User: The target is an integrase zinc-binding domain-containing protein from the oat crown rust fungus, Puccinia coronata f. sp. avenae. Where does this 68-residue minibinder sit on it?

Target: MLHTSIVAAYDTDPFCVALKKVLSLREDSTIVDNLMFVDGQLVIPNTHSIQKNLINKEHVRLGHLGFIKTLTELHRKFFWTHMSRDVKNASKVCTTLPLTLLDH

Starting binder: MKRYEKKLRIILHALVIAKIEENNGKFTEKDYKDVLDQVIEDFFIPEMTIEEFREAEEYALKLVKELA

Folding the sequences together gives this model.
């Protein structure tokens, strides 16, 4: 569980700082135990190690399925800016051989 | 469309605020385009239909004009 790491990193991400302000202005805000949620998705700060660890964990859990499957499952639980691009780029690093072979 | 409306509004608002604070209180035409492109990229999910995506794009355009 990454609760402490996520909460600590929110203040270092300008988007998360702004998001906290927006959620604080709303009567239906979803901040639980200092964790921010949007549409039931836990907001992950722009911390490369946290984002990469979540992507890798899901990728391994799914048996190294492609970018689309990994992104779909992560979206069930998490949200962060540039998520689609981050998942696509991480797939290249972890499973570059299959992507290279499909590059016709 | 209403399923994604609240999320889109919240995310767009945060992006606009963050951009304004980065630019010392200014929000330029480039910033407008950057926020719009970013939210559309982030809001796309593989399960979203083409029509849902188009509706979200139209709504995002309206919202950025309101918030900026």
């Amino acid at each position: 569980m990454l609760h402490t790491s996520i909460v600590a990193a929110y203040d270092t991400d300008p988007f998360c700082v702004a998001l906290k302000k927006v959620l604080s202005l709303r009567e239906d805000s979803t901040i639980v135990d200092n964790l921010m949620f949007v549409d039931g998705q836990l907001v992950i700060p722009n911390t490369h190690s946290i984002q990469k660890n979540l992507i890798n964990k899901e990728h391994v859990r799914l048996g190294h399925l492609g970018f689309i499957k990994t992104l779909t499952e992560l979206h069930r639980k998490f949200f962060w800016t540039h998520m689609s691009r981050d998942v696509k780029n991480a797939s290249k690093v972890c499973t570059t051989l299959p992507l290279t072979l499909l590059d016709h | 469309m209403k399923r994604y409306e609240k999320k889109l509004r919240i995310i767009l608002h945060a992006l606009v605020i963050a951009k304004i604070e980065e630019n010392n209180g200014k929000f330029t035409e480039k910033d407008y385009k950057d926020v719009l492109d970013q939210v559309i990229e982030d809001f796309f999910i593989p399960e979203m239909t083409i029509e849902e995506f188009r509706e979200a794009e139209e709504y995002a355009l309206k919202l950025v004009k309101e918030l900026a």

Expert: The site includes a target helix spanning F15 to L23, strand residues V38 and Q41, and a loop from F79 to H82. The binder faces it with helices 1 and 2. All structures and outcomes here are model predictions, so experiments might show something different.

User: How would you characterise the impact of the binder replacements A14L+I17A+P46N on the bound state?

Expert: It is predicted to be greatly destabilised. In helix 1, A14 nestles against target F15, A18 and L19, whereas leucine meets target L19, L23, R26 and V38 in a shifted pose. Binder position 17 moves from target A18 to V22, and position 46 stays peripheral. The bulkier leucine may push the helix out of place.

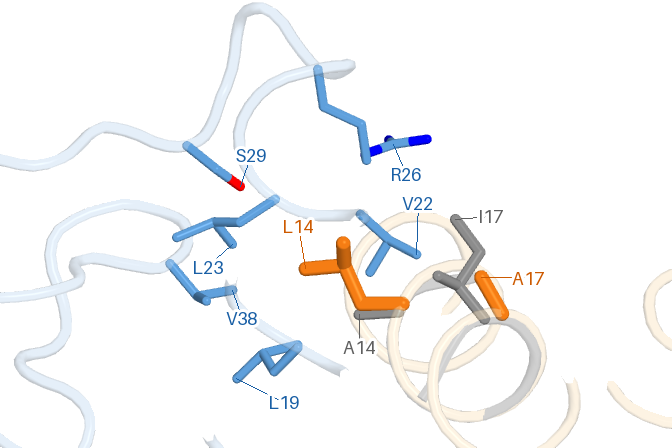
A14L+I17A near target L19, V22, L23 and R26, with old side chains gray, new ones orange and target residues blue. Throughout, dashed lines are the polar contacts of just the one model drawn; the text goes by what most predictions agree on, which may be fewer bonds.

User: Evaluate I10R+H13W+E21I against the best design so far.

Expert: It probably falls far short of that design, still the starting one. These helix 1 positions originally supply I10 against target L23 and R26, H13 against target V22, and a salt bridge from E21 to target K21. The mutant cannot be placed reliably, though arginine beside target R26 could cause repulsion.

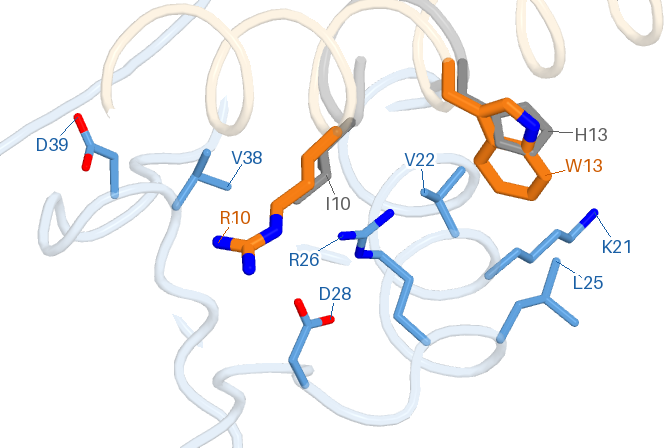
I10R+H13W overlaid on the earlier pose, near target V22, R26 and D28.

User: Does Y32F+I45M+F53Y damage the interface?

Expert: No, predicted binding holds. These positions in helices 2 and 3 make no lasting target contact before or after, which may explain why such conservative replacements are tolerated.

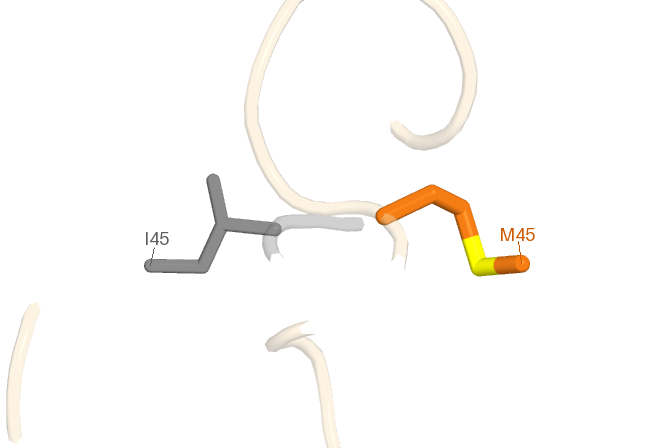
I45M, with no target residue near enough to draw.

User: Should E22A+Q38V+T49S bind worse than the best design so far?

Expert: No, it is expected to bind about equally, so the starting design stays. In helix 2, Q38 hydrogen-bonds to target H82. Valine instead rests against target T81 and H82, while binder E41 picks up a hydrogen bond to that histidine, perhaps making an even trade. The other two positions stay out of steady contact.

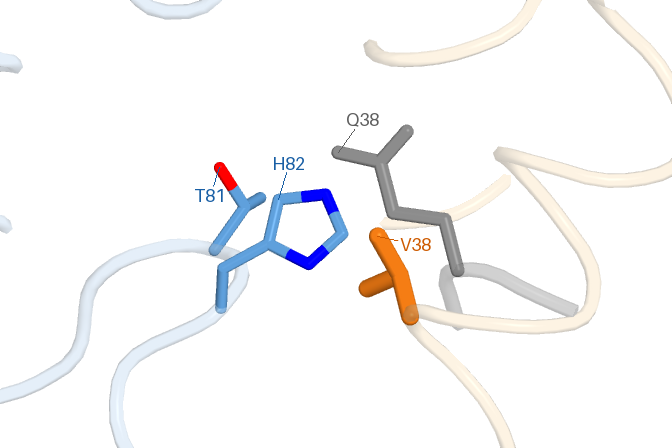
Q38V beside target T81 and H82.

User: What does K6Y+H13W+A14Y do to the bound state?

Expert: The modelled complex is severely destabilised. Originally, binder K6 pairs with target D28, H13 touches target V22, and A14 fits closely against the target helix. With three large aromatics, no dependable arrangement emerges. Crowding is plausible, especially at position 14.

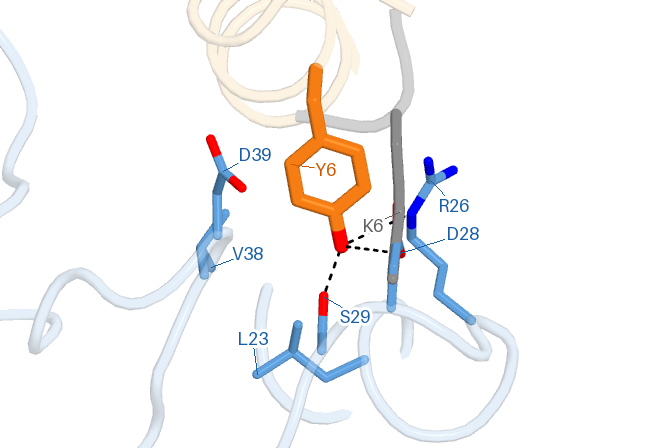
K6Y near target R26, D28 and S29.

User: How does E5M+Q38V+I45M compare with the best design so far?

Expert: It is predicted to outperform it, and is carried forward. Binder V38 again lies against target T81 and H82, with E41 taking over the hydrogen bond. Binder E22 gains contact with target P14, although K6 loses its salt bridge. Positions 5 and 45 have no steady contact either way. Both Q38V and I45M also occur in neutral mutants, so the contacts do not single out a cause.

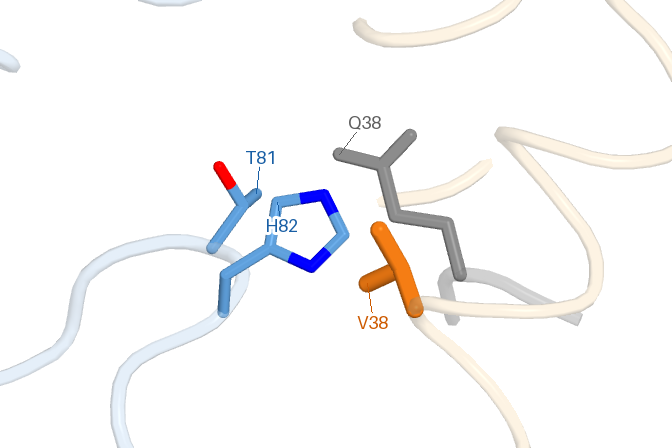
Q38V next to target T81 and H82.

User: Would R3N+A14Q+D42L harm the interface?

Expert: Yes, computed binding suffers badly, and the mutant has no reliable placement. Beforehand, binder R3 pairs with target D39, A14 sits against the target helix, and D42 in helix 2 hydrogen-bonds to the backbone of target H82, M83 and S84. Leucine's side chain cannot make those bonds, and glutamine may overfill position 14.

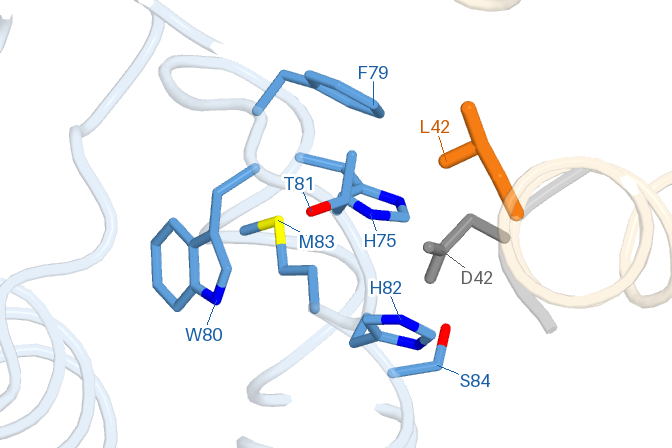
D42L overlaid on the earlier pose, near target H82, M83 and S84.

User: Should we expect weaker binding from I10Q+V38G+F43Y?

Expert: Yes, it is predicted to bind worse than the best design so far. Binder I10 leans on target R26, while glutamine touches target L23 instead. Glycine gives up valine's contacts with target T81 and H82, and either ring at position 43 meets target F79. Reduced nonpolar packing is a reasonable explanation.

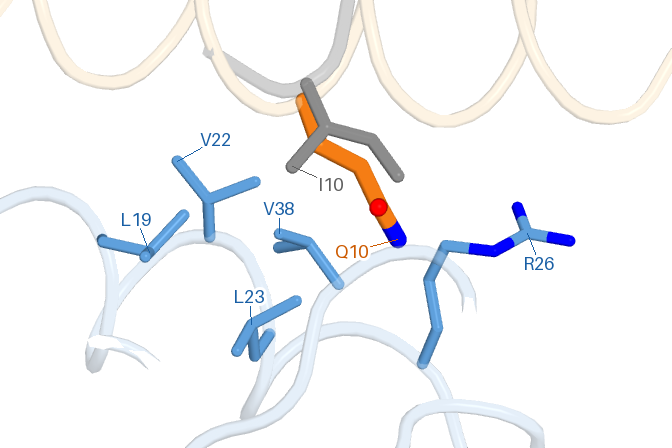
I10Q near target L23 and R26.

User: How does I11A+L15A+F44W affect the bound state?

Expert: It is strongly destabilised in the prediction. Binder I11 reaches from helix 1 into a hydrophobic patch of target F15, V38 and F79, but alanine only grazes the two rings. Position 15 still touches target F15, and position 44 remains out of contact. Leaving that patch underfilled probably contributes.

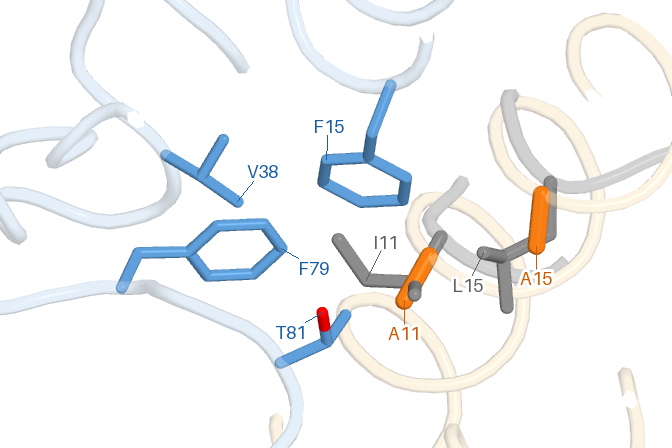
I11A+L15A facing target F15, V38 and F79.

User: Assess I10K+E41N+D42S against the best design so far.

Expert: It is expected to do far worse, with no trustworthy bound arrangement. Binder E41 and D42 normally hydrogen-bond to the target stretch from H82 to S84, and shorter, neutral side chains may hold it poorly. Lysine also puts a positive charge where I10 meets target R26.

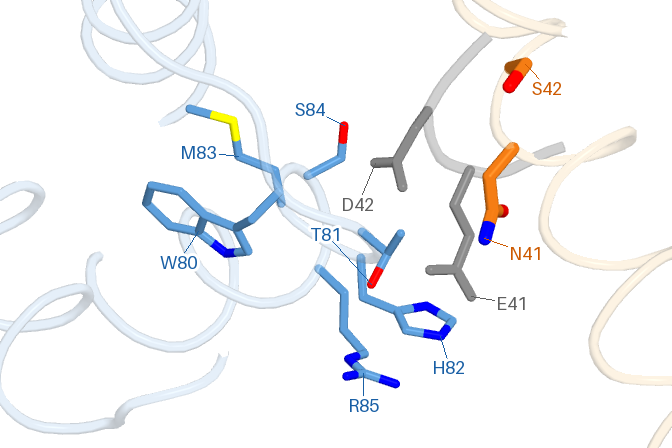
E41N+D42S overlaid on the earlier pose, near target H82, S84 and R85.

User: Can you tell me whether F44E+P46Y+A56G damages the interface?

Expert: No, predicted binding benefits, and this becomes the best design so far. In helix 2, Y46 brushes target D39 and Q41, where proline has no steady contact. Positions 44 and 56 stay off the target. Binder M45 now reaches target H75, while F43 leaves target F79. Helix 2 may settle differently, but these small changes do not clearly explain the gain.

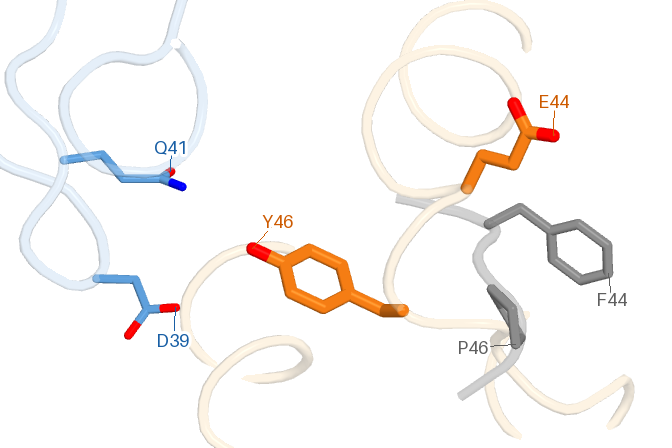
F44E+P46Y with target D39 and Q41.

User: Should M5R+V38Q+M45L bind less well than the best design so far?

Expert: Yes, its modelled binding is worse. Q38 recovers its hydrogen bond to target H82 but lacks valine's contact with target T81, and binder D42 loses its bond to the backbone of target M83. L45 keeps methionine's contact with target H75 and adds target L71, while position 5 remains uninvolved. A looser grip on the target loop could be responsible.

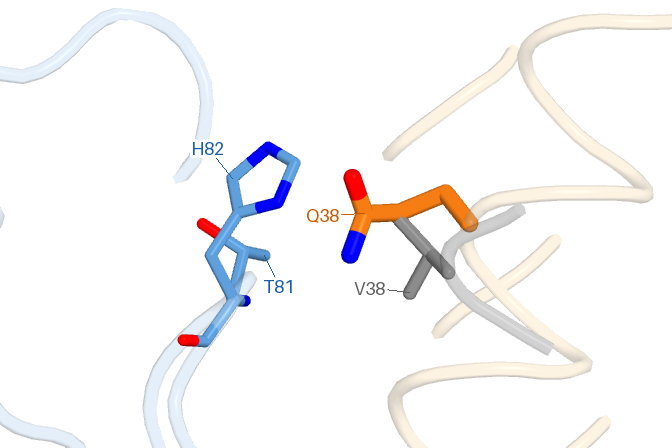
V38Q beside target T81 and H82.

User: What is the impact of H13L+A14Y+M45T on the bound state?

Expert: Heavy destabilisation is predicted, leaving no convincing placement. Beforehand, binder H13 touches target V22, M45 touches target H75, and A14 tucks against target F15, A18 and L19. Tyrosine probably needs more room than that spot offers, consistent with the other enlargements of A14.

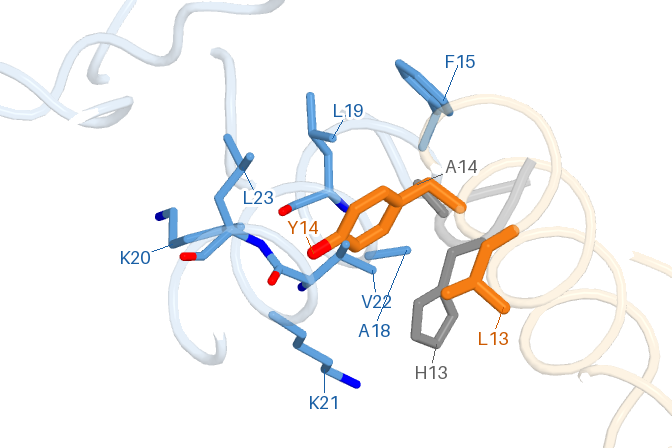
H13L+A14Y overlaid on the earlier pose, near target F15, A18, L19 and V22.

User: Evaluate I10Y+E22I+E41Q relative to the best design so far.

Expert: It likely underperforms by a wide margin, and its predicted position is uncertain. The original I10 lies against target L23 and R26, E22 touches target P14, and E41 bonds to target H82, S84 and R85. A bulky ring at position 10 may fit poorly, and glutamine cannot keep the salt bridge to target R85.

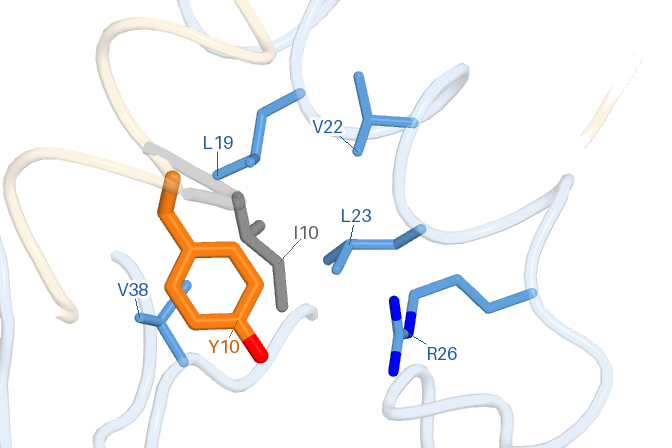
I10Y near target V22, L23 and R26.

User: Does K6N+K7R+L15Y hurt the interface?

Expert: No, binding is expected to hold, though the mutant is not kept. N6 gives up a salt bridge to target D28 but also removes a like charge near target R26. R7 keeps most of lysine's contacts, including the hydrogen bond to target Q41. Y15 still touches target F15, adds target T81 and hydrogen-bonds to target H82, as binder E41 loses that bond. Gains and losses may cancel.

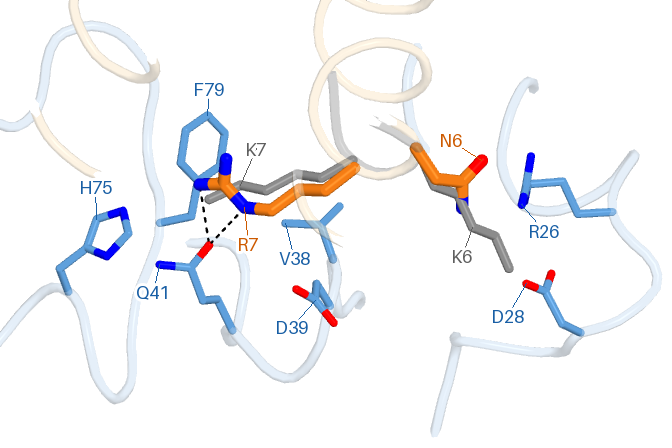
K6N+K7R near target R26, D28, D39 and Q41.

User: Would L15F+E21K+D42S bind worse than the best design so far?

Expert: Yes, weaker binding is predicted. Lysine at binder position 21 loses the salt bridge to target K21, and S42 loses aspartate's bonds to the target backbone. The new phenylalanine touches target T81 as well as target F15, and binder E41 takes up some backbone bonds, apparently without fully compensating.

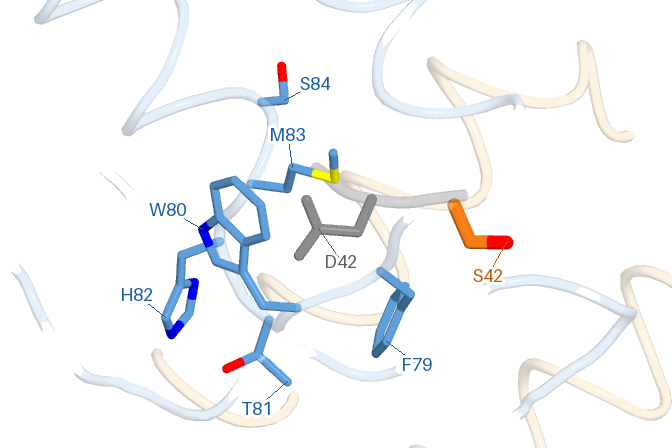
D42S beside target H82, M83 and S84.

User: How would you describe the bound state with I11K+E41Q+M45E?

Expert: It is computed to be much less stable. K11 touches target F79 and T81 but abandons target F15 and V38, suggesting that a charge suits this hydrophobic patch poorly. Binder Q41 loses the salt bridge to target R85. E45 adds a hydrogen bond to target H75, seemingly too little to make up the difference.

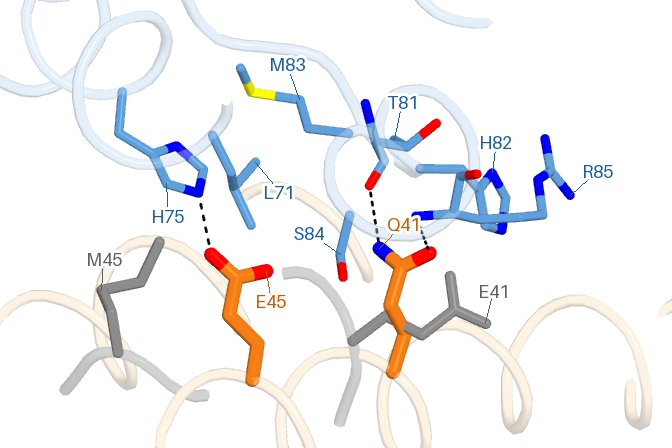
E41Q+M45E near target H75, H82 and R85.

User: How does K6Q+V38S+D42F fare against the best design so far?

Expert: It is predicted to underperform. Q6 loses the pairing with target D28, and S38 no longer touches target T81. F42 trades aspartate's backbone bonds for contact with target F79. Binder E41 again picks up backbone bonds, which may soften the loss.

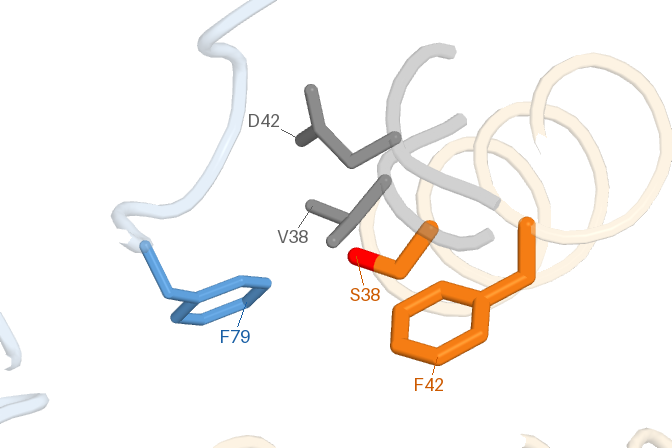
V38S+D42F with target F79.

User: Is the interface damaged by I11V+E21L+V38I?

Expert: No, modelled binding stays about level, and the best design so far is retained. V11 keeps target F15 and F79 but loses target V38. Binder I38 touches target H82 as well as T81, while L21 drops the salt bridge to target K21. Similar branched side chains seem acceptable, and that bridge looks dispensable here.

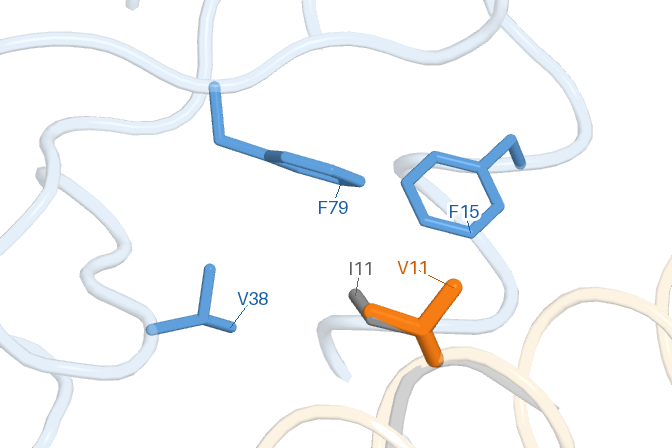
I11V facing target F15, V38 and F79.

User: Which design is best overall?

Expert: The one combining E5M+Q38V+I45M with F44E+P46Y+A56G. It is predicted to bind far better than the start, with a confidently modelled interface.

Final binder: MKRYMKKLRIILHALVIAKIEENNGKFTEKDYKDVLDVVIEDFEMYEMTIEEFREGEEYALKLVKELA

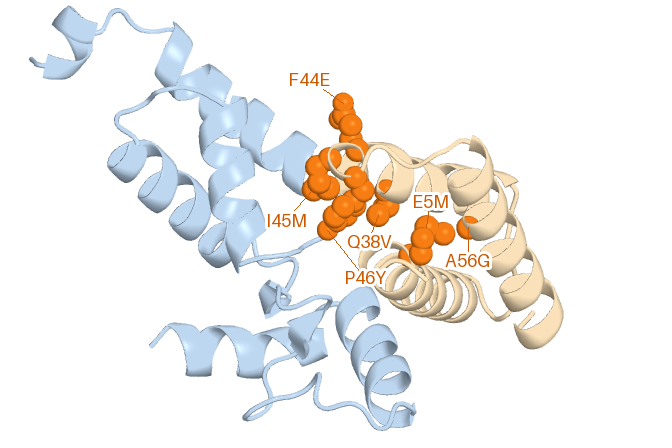
The final complex, with the target pale blue, the binder pale orange and side chains that differ from the start as orange spheres.

User: What does this target want from a binder?

Expert: Since replacements come in groups, individual roles are inferences. On binder helix 1, the predictions favor a tiny side chain at position 14 against target F15, A18 and L19, isoleucine at 10 beside target L23 and R26, and isoleucine or valine at 11 against target F15 and F79. Binder positions 6, 7, 15 and 21 allow some variation.

On helix 2, they favor aspartate at 42 for the backbone of target H82 to S84, glutamate at 41 for target H82 and R85, and valine or isoleucine at 38 against target T81. Methionine at 45, against target H75, is worth keeping along with its accompanying replacements.

The predictions argue against enlarging binder A14, putting polar, positive or aromatic residues at 10, placing alanine or lysine at 11, and removing the acidic side chains at 41 and 42.